# Design review: a minibinder against a Romboutsia DUF5655 protein

The target is a DUF5655 domain-containing protein from Romboutsia. Its binding site consists mostly of β-strands, with contributions from a helix and a loop.

Target sequence: MDSTAIYLKSKLNLNNFTLVKTTSNKFVAFKCLYKYTKCIYINIFDDYIEIKIDKVFDNKYFFNGIERLLISKKFFDNIDDSINYIQKNLAV

Starting binder, 66 residues: VEVQLSPDTKLVVRREGKLVFFRFLDKNGRIVDKLILPASDIEPGGEVEVIFDGRRHTVPVPKHNQ

Here is the predicted structure of the unmutated complex.
Amino acid sequence: MDSTAIYLKSKLNLNNFTLVKTTSNKFVAFKCLYKYTKCIYINIFDDYIEIKIDKVFDNKYFFNGIERLLISKKFFDNIDDSINYIQKNLAV
Amino acid sequence: VEVQLSPDTKLVVRREGKLVFFRFLDKNGRIVDKLILPASDIEPGGEVEVIFDGRRHTVPVPKHNQ
């Protein structure tokens, strides 16, 4: 496990979000809310961290009606700044 | 693939084309959480780590539609 990823995980309070690690440097934290699932994608690279936040809607009235709305996409060159941003968005 | 995450929650993971669906089911089989990821985000070897209620689970992901 990447030391940057270990550090980041140790600093987050998930606030009932579920965290999924898909690769050594990619995570998604998500929680199903009343109308949508809030997804926080955490992509860790050598020189920066990319944070993408989506709302994912399941339109049950249409076959395969999954809709994604990008809320923000930000890049950080400082891990602690990225952690603060993620932590702010783990609040609902 | 089905994994019992807790007494109250079961995770069902299915692959449908280029997407992987994570469906979290309660005791009655109702979906209480879900996550959809591109299959390209999955490590070679087809496993992901899921942290649920502070517990770590290694969950295999189907390599084909299942």
């Amino acid at each position: 496990m990447d030391s940057t990823a270990i550090y980041l995980k140790s600093k987050l309070n998930l606030n009932n979000f579920t965290l999924v690690k898909t690769t050594s440097n990619k995570f998604v934290a998500f929680k199903c809310l009343y109308k949508y699932t809030k997804c926080i994608y955490i992509n860790i690279f050598d020189d920066y961290i990319e944070i993408k936040i989506d709302k994912v809607f399941d339109n049950k009235y249409f076959f395969n009606g999954i809709e994604r709305l990008l809320i923000s996409k930000k890049f950080f060159d400082n891990i602690d700044d990225s952690i603060n941003y993620i932590q702010k968005n783990l609040a609902v | 693939v089905e994994v019992q995450l807790s007494p109250d929650t079961k995770l069902v993971v299915r692959r449908e084309g280029k997407l992987v669906f994570f469906r979290f089911l309660d005791k009655n089989g109702r979906i209480v959480d879900k996550l959809i990821l591109p299959a390209s985000d999955i490590e070679p070897g087809g496993e992901v780590e899921v942290i649920f209620d502070g517990r770590r689970h290694t969950v295999p992901v189907p390599k084909h539609n299942q």

The site combines hydrophobic target residues, including L19, V20, V28, F30 and I66, with the charged K9, K21, K26, D58 and R68. All structures and outcomes here are computed, and none rests on measurement. Each variant is built from and compared with the parent, meaning the best design up to that point.

## 1. F52K+D53P

Binder F52, in strand 5, only grazes target T18, and the adjacent loop residue D53 has no persistent contact. The predicted interface is far better than the parent's, and both substitutions carry forward.

K52 hydrogen-bonds to target T18 and lies against it, while P53 stays uninvolved and binder V50 loses its packing against target V20. A polar partner probably suits the threonine hydroxyl, although the two substitutions are not tested separately.

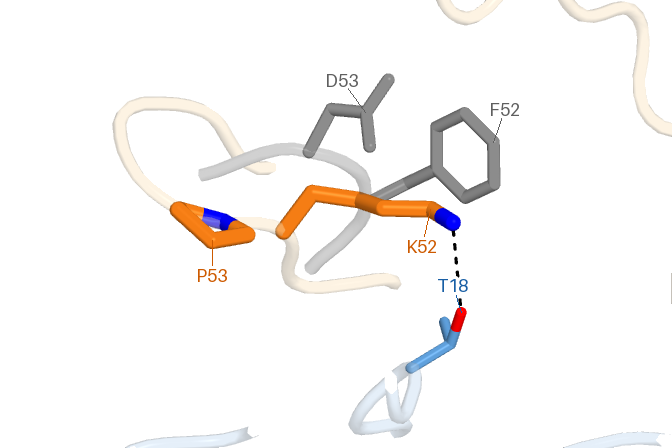
F52K+D53P beside target T18, with old side chains gray, new ones orange and target residues blue. Dashes in these pictures mark polar contacts in a single prediction; the description keeps to bonds found in a majority of the models.

## 2. K34V+E49F

Binder K34, in strand 4, forms a salt bridge with target D58 and contacts C32 and T37. E49, in strand 5, pairs its backbone with that of target K21. The takeaway is that predicted binding deteriorates sharply, so the parent stays.

No reliable binding arrangement emerges. Replacing two charged interface residues with hydrophobic ones may remove interactions that position the binder.

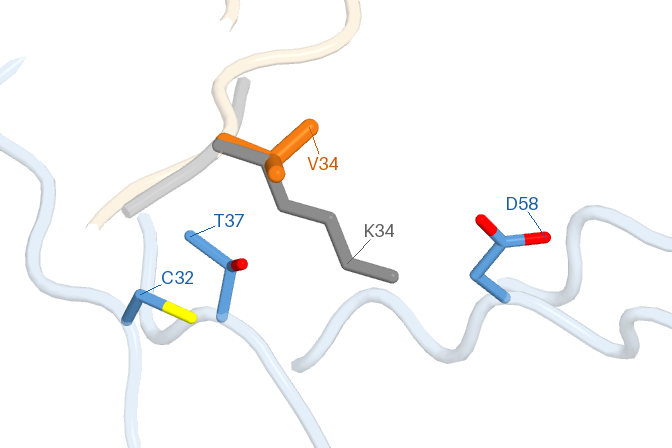
K34V with target C32, T37 and D58.

## 3. L19F+V48W

Binder L19, in strand 3, brushes target I66, while V48, in strand 5, rests against target V20 and T22. With this variant, binding is expected to fall far below that of the parent, which is kept.

The binder cannot be placed with confidence. Tryptophan may be too large for the valine's space, but L19F could also contribute.

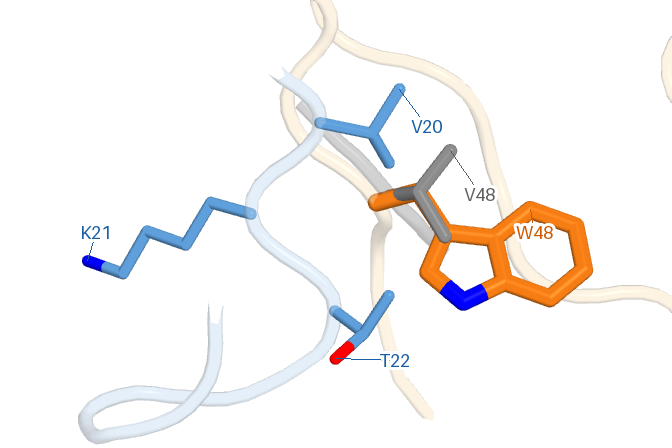
V48W with target V20, K21 and T22.

## 4. I51D+R56T

Binder I51, in strand 5, lies against target K9 and L19 and pairs backbones with the latter. R56, in strand 6, holds a like charge near target K9. Modelled binding trails the parent's, and neither substitution is kept.

D51 retains the contacts with target L19 and forms a salt bridge with K9, which T56 hardly reaches. The charge pair may not repay the cost of partly burying a carboxylate.

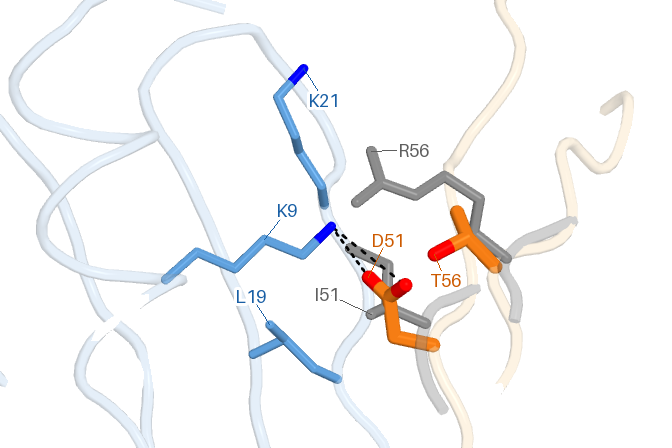
I51D+R56T with target K9, L19 and K21.

## 5. E43P+K52R

Binder loop residue E43 has no lasting contact in the parent, while K52 hydrogen-bonds to and leans on target T18. If the binder acquires both substitutions, the complex is predicted to be more stable. This variant becomes the parent.

P43 settles against target T22, and R52 preserves both interactions with target T18. Proline may stiffen the loop while adding contact, though arginine could share the credit.

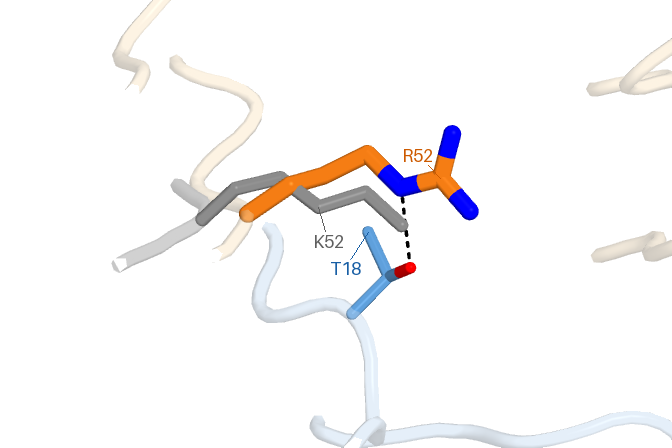
K52R with target T18.

## 6. E16R+I36V

Binder E16, in strand 2, has no regular partner. I36, in strand 4, meets target I66 and makes a backbone hydrogen bond to R68. The predicted interface is about equal to that of the parent, which stays.

V36 keeps both interactions, and R16 merely skims target F63 and N64. The extra methyl group of isoleucine appears dispensable in this combination.

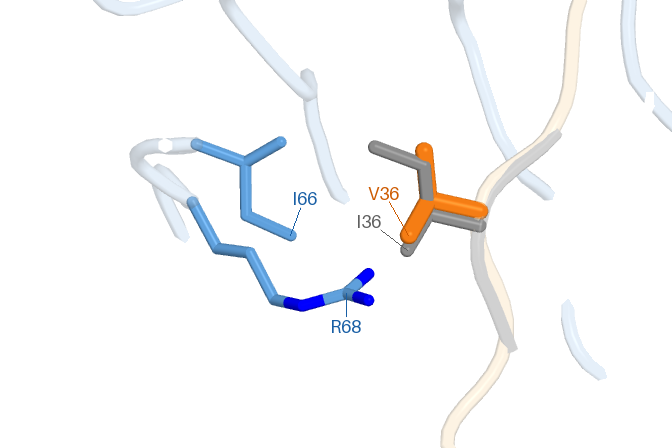
I36V with target I66 and R68.

## 7. D33F+I51E

Binder D33, in strand 4, sits against target F30 and C32 and hydrogen-bonds to the C32 backbone. I51 covers target K9 and L19. In short, computed binding deteriorates greatly, and the variant is dropped.

F33 meets target F30, T37 and C39 but lacks the hydrogen bond, while E51 trades its packing for a salt bridge with target K9. The binder shifts, separating its K34, L35 and I36 from target D58, F30 and I66 respectively. This disruption along strand 4 plausibly explains the loss.

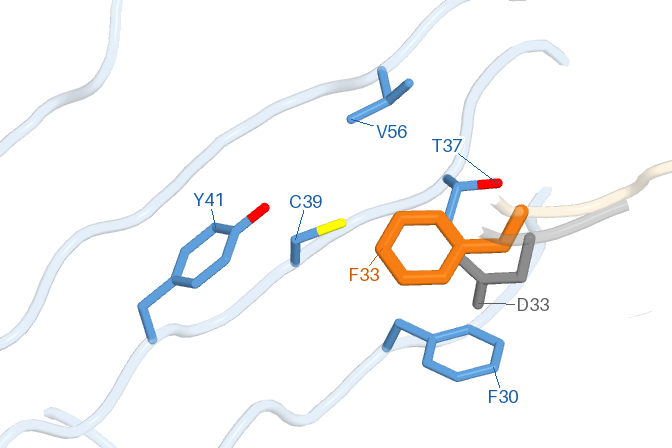
D33F with target F30, T37 and C39, the old binder overlaid on the new pose.

## 8. R23Y+L35H

Binder R23, in strand 3, makes no consistent contact, whereas L35, in strand 4, nestles among target V20, V28 and F30. Binding is expected to decrease steeply relative to the parent, which is retained.

Y23 finds no partner either. H35 keeps only target F30, and binder V48 loses target T22. A polar imidazole is probably a poor match for this hydrophobic patch.

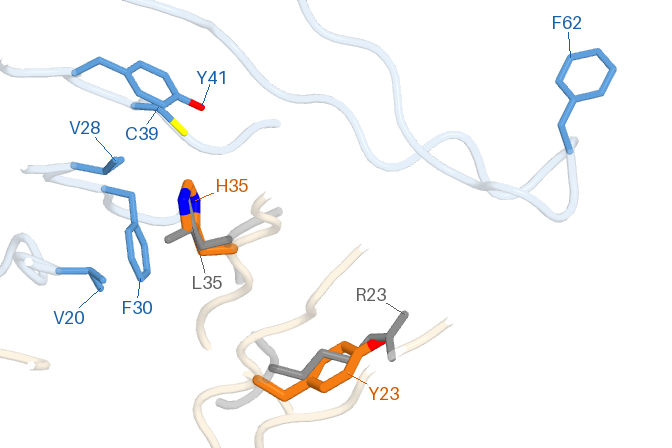
R23Y+L35H with target V20, V28, F30 and nearby residues.

## 9. R23F+K34N

Binder R23 has no stable partner, and K34 forms the salt bridge with target D58. Predicted binding lags far behind the parent's, so both substitutions are discarded.

F23 adds no contact, and N34 only brushes target F30 and T37. The missing charge pair is a likely cause, although an indirect cost of replacing R23 remains possible.

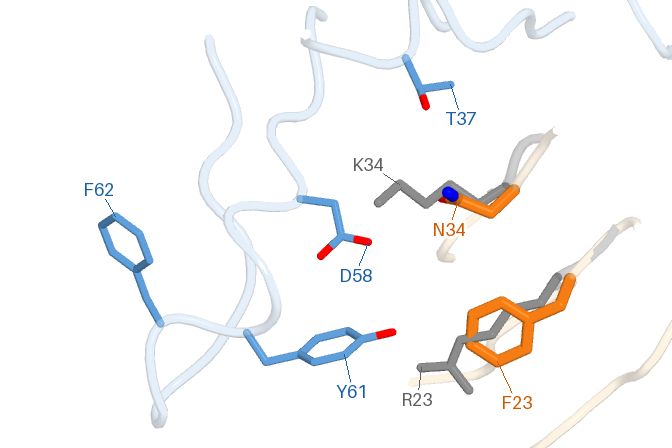
R23F+K34N with target T37, D58, Y61 and F62.

## 10. D33L+P43Q

Binder D33 touches target F30 and hydrogen-bonds to the C32 backbone, while P43 rests on target T22. With these substitutions, the modelled complex is much less stable, and the parent stands.

L33 contacts target F30, K31 and C32, but its side chain cannot accept a hydrogen bond. Q43 scarcely reaches target T22 and T23. Hydrophobic contact seems not to replace the aspartate's bond, though losing the proline may also matter.

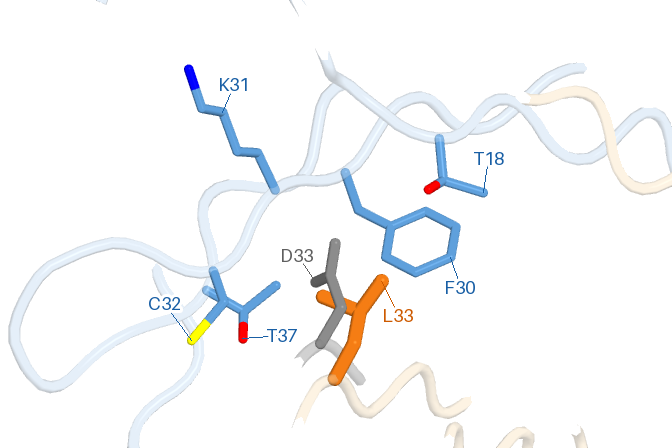
D33L with target F30, K31, C32 and nearby residues.

## 11. E16R+K34I

Binder E16 does not engage the target consistently, while K34 pairs with target D58. The predicted interface is worse than the parent's, and the variant is set aside.

R16 remains unengaged. I34 makes a backbone hydrogen bond to target T37 but offers D58 no charge. Since E16R is tolerated in variant 6, the lost salt bridge is the likelier cause.

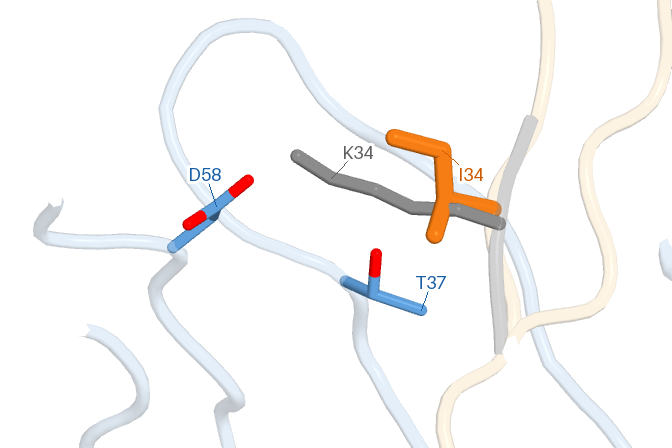
K34I with target T37 and D58.

## 12. E16R+V32I

Binder E16 lacks a steady partner, and V32, in strand 4, lightly touches target C32. The upshot is that predicted binding deteriorates, leaving the parent in place.

R16 grazes target N64, and I32 remains marginal at target C32. These contacts do not explain the decline.

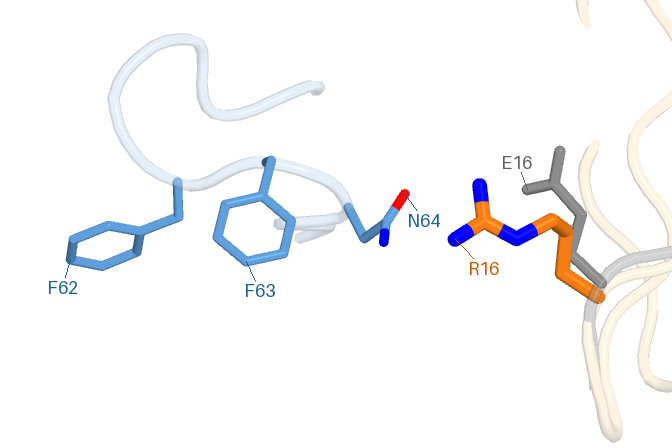
E16R with target F62, F63 and N64.

## 13. E16D+L37P

Binder E16 has no sustained contact, while L37, in strand 4, leans on target V28. Binding is expected to stay about level with that of the parent, which is kept.

D16 adds no contact. P37 gives up target V28 and makes a backbone hydrogen bond to R68. Binder P38 gains target Y41 and R68, and V50 gains target V20, but E49 loses its side-chain interactions with target K21. These changes may roughly cancel.

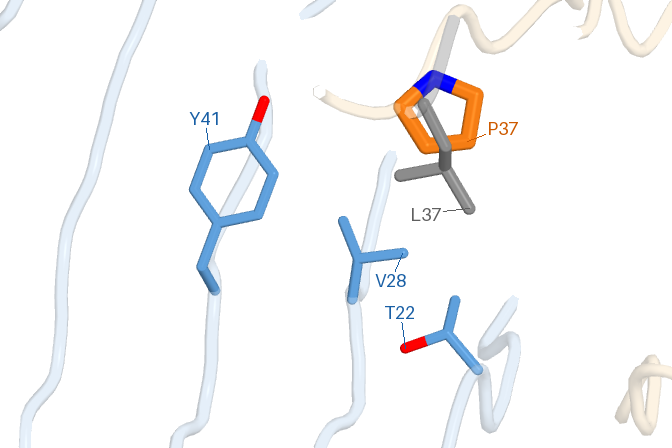
L37P with target T22, V28 and Y41.

## 14. I36V+I51D

Binder I36 contacts target I66 and R68, and I51 lies across target K9 and L19. Computed binding falls far short of the parent's, and neither substitution carries forward.

V36 keeps its contacts. D51 retains backbone pairing but exchanges its packing for a salt bridge with target K9. Binder E49 loses a salt bridge with target K21, while new contacts form at target N64. Read alongside variants 4 and 6, this points to I51D as the probable liability.

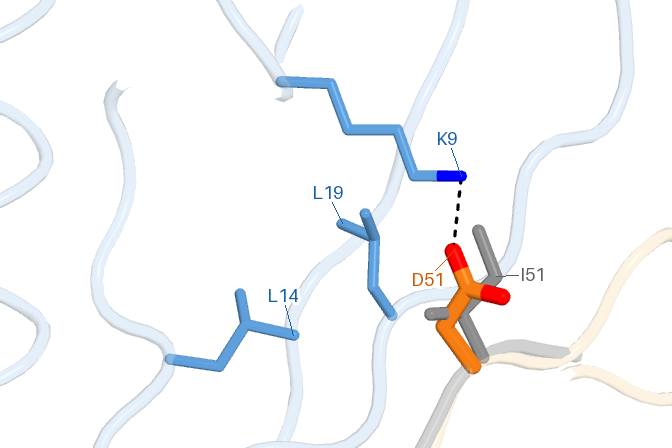
I51D with target K9, L14 and L19.

## 15. D41E+P53D

Both binder positions lie in loops: D41 forms a salt bridge with target K26, and P53 has no persistent contact. With this pair, the complex is predicted to be more stable, and the variant becomes the parent.

E41 keeps the bridge, the restored D53 stays free, and binder E49 gains a salt bridge with target K9. Glutamate's longer reach may ease the pairing with target K26, but neither substitution can be credited alone.

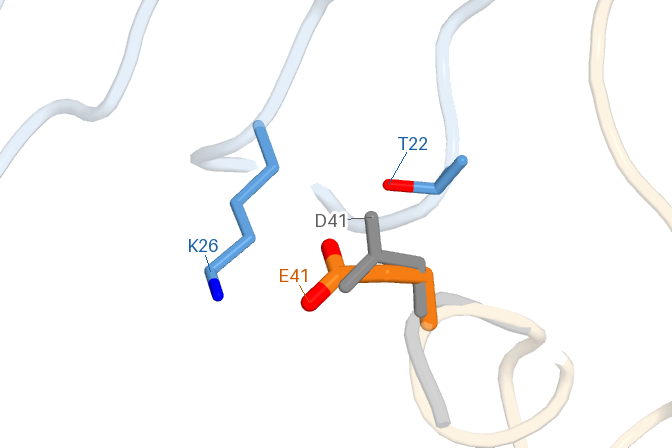
D41E with target T22 and K26.

## 16. D33T+I51K

Binder D33 touches target C32 and bonds to its backbone, while I51 rests against target K9 and L19. The modelled interface is far worse than that of the parent, which stays.

T33 and K51 preserve the hydrogen bonds but lose the packing, which suggests that those bonds alone are insufficient. K51 may also be repelled by target K9.

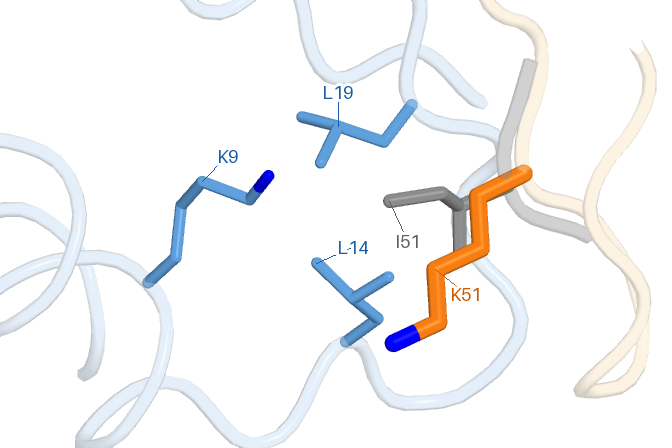
I51K with target K9, L14 and L19.

## 17. V50W+I51F

In binder strand 5, V50 only skims target T18, L19 and V20, while I51 sits against target K9 and L19. The takeaway is a large drop in predicted binding, so the parent is retained.

W50 contacts target T18, V20 and F30, and F51 adds target A5. Elsewhere, binder F24, L35 and E41 lose target T18, V20 and K26 respectively. The large rings probably make their contacts at the expense of existing ones.

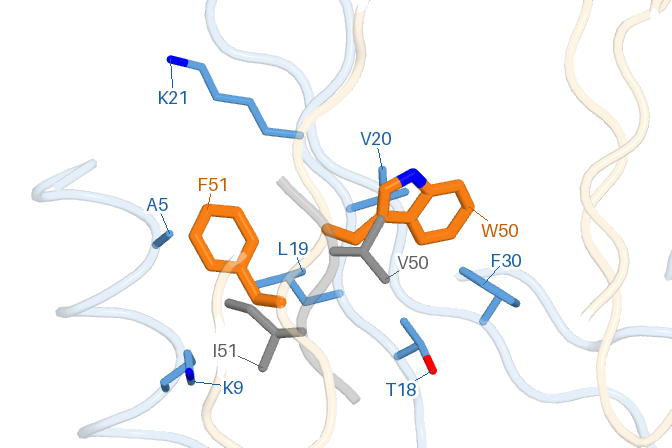
V50W+I51F with target A5, K9, T18, L19, V20 and F30.

## 18. L35I+E49Q

Binder L35 spans target V20, V28 and F30. E49 forms a salt bridge with target K9 and meets K21 through both backbone and side chain. Binding is expected to decrease greatly relative to the parent, and the variant is dropped.

I35 contacts target F30 and C39 but leaves V20 and V28. Q49 holds target K21 but loses the salt bridge, and binder F21 loses target I66. Both substitutions look conservative, yet altered branching and lost charge may each be costly.

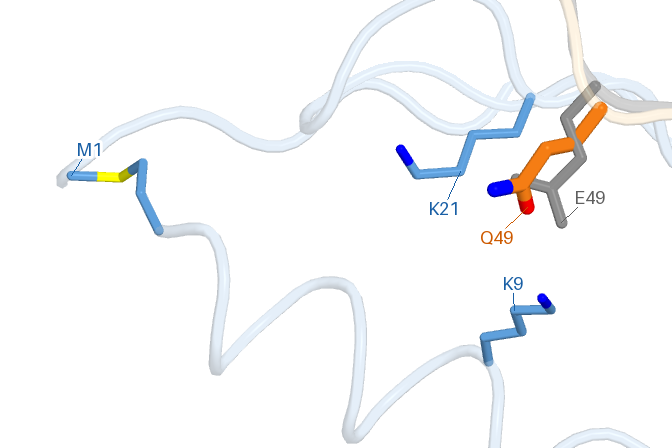
E49Q with target M1, K9 and K21.

## 19. P43E+R56E

Binder P43 lies against target T22, and R56 sits near the similarly charged target K9. Predicted binding resembles that of the parent, which is kept.

E56 forms a salt bridge with target K9, and binder I51 gains target L14. Meanwhile, E43 moves to target T23 and binder V48 loses target T22. Better charge pairing may offset the lost packing.

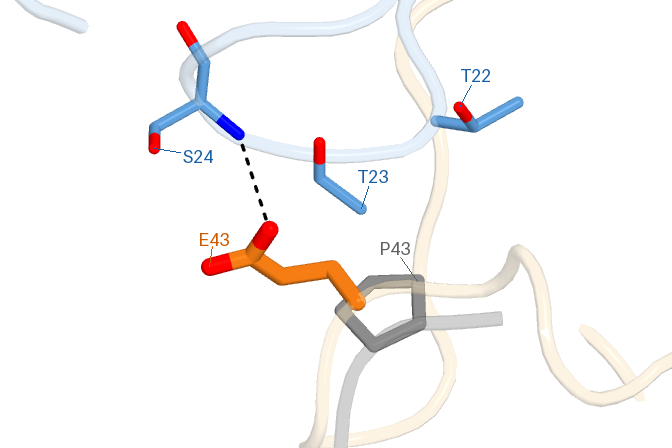
P43E with target T22, T23 and S24.

## The resulting design and what the target wants

The best design is variant 15, which differs from the start by D41E+E43P+F52R. It is predicted to bind far better than the starting binder, and its interface is modelled with confidence.

Final sequence: VEVQLSPDTKLVVRREGKLVFFRFLDKNGRIVDKLILPASEIPPGGEVEVIRDGRRHTVPVPKHNQ

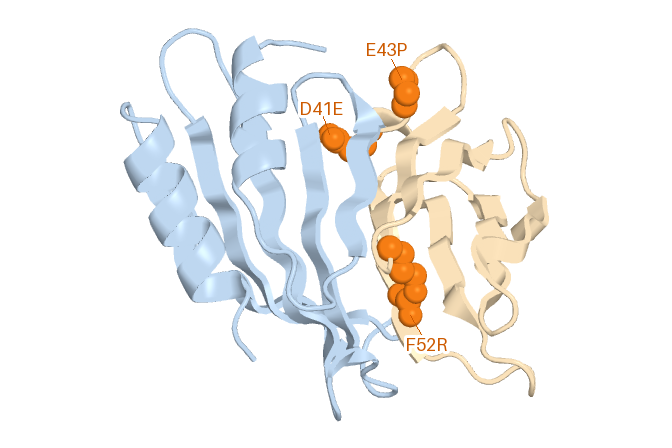
The whole final complex, with the target pale blue, the binder pale orange and side chains that differ from the start as orange spheres.

Every variant changes two positions, so preferences at any one position are inferences. The predictions favor an interface carried by binder strands 4 and 5, with moderately sized aliphatic side chains at its center: L35 on target V20, V28 and F30, V48 on target V20 and T22, and I51 on target K9 and L19. Binder positions 49 and 51 supply backbone pairing, F21 and F24 add aromatic contacts, and position 36 appears to accept isoleucine or valine.

Around this center, they favor specific polar partners on the binder: aspartate at 33 for the target C32 backbone, lysine at 34 for target D58, glutamates at 41 and 49 for target K26 and K9, and arginine or lysine at 52 for target T18. Proline at 43 suits target T22, although glutamates at both 43 and 56 do about as well.

The predictions disfavor a charge at binder position 51, bulky aromatics at 48, 50 or 51, loss of charge at 33, 34 or 49, and even a modest reshaping of L35. An added salt bridge or a larger hydrophobic group is unlikely to help if it displaces the packing already there.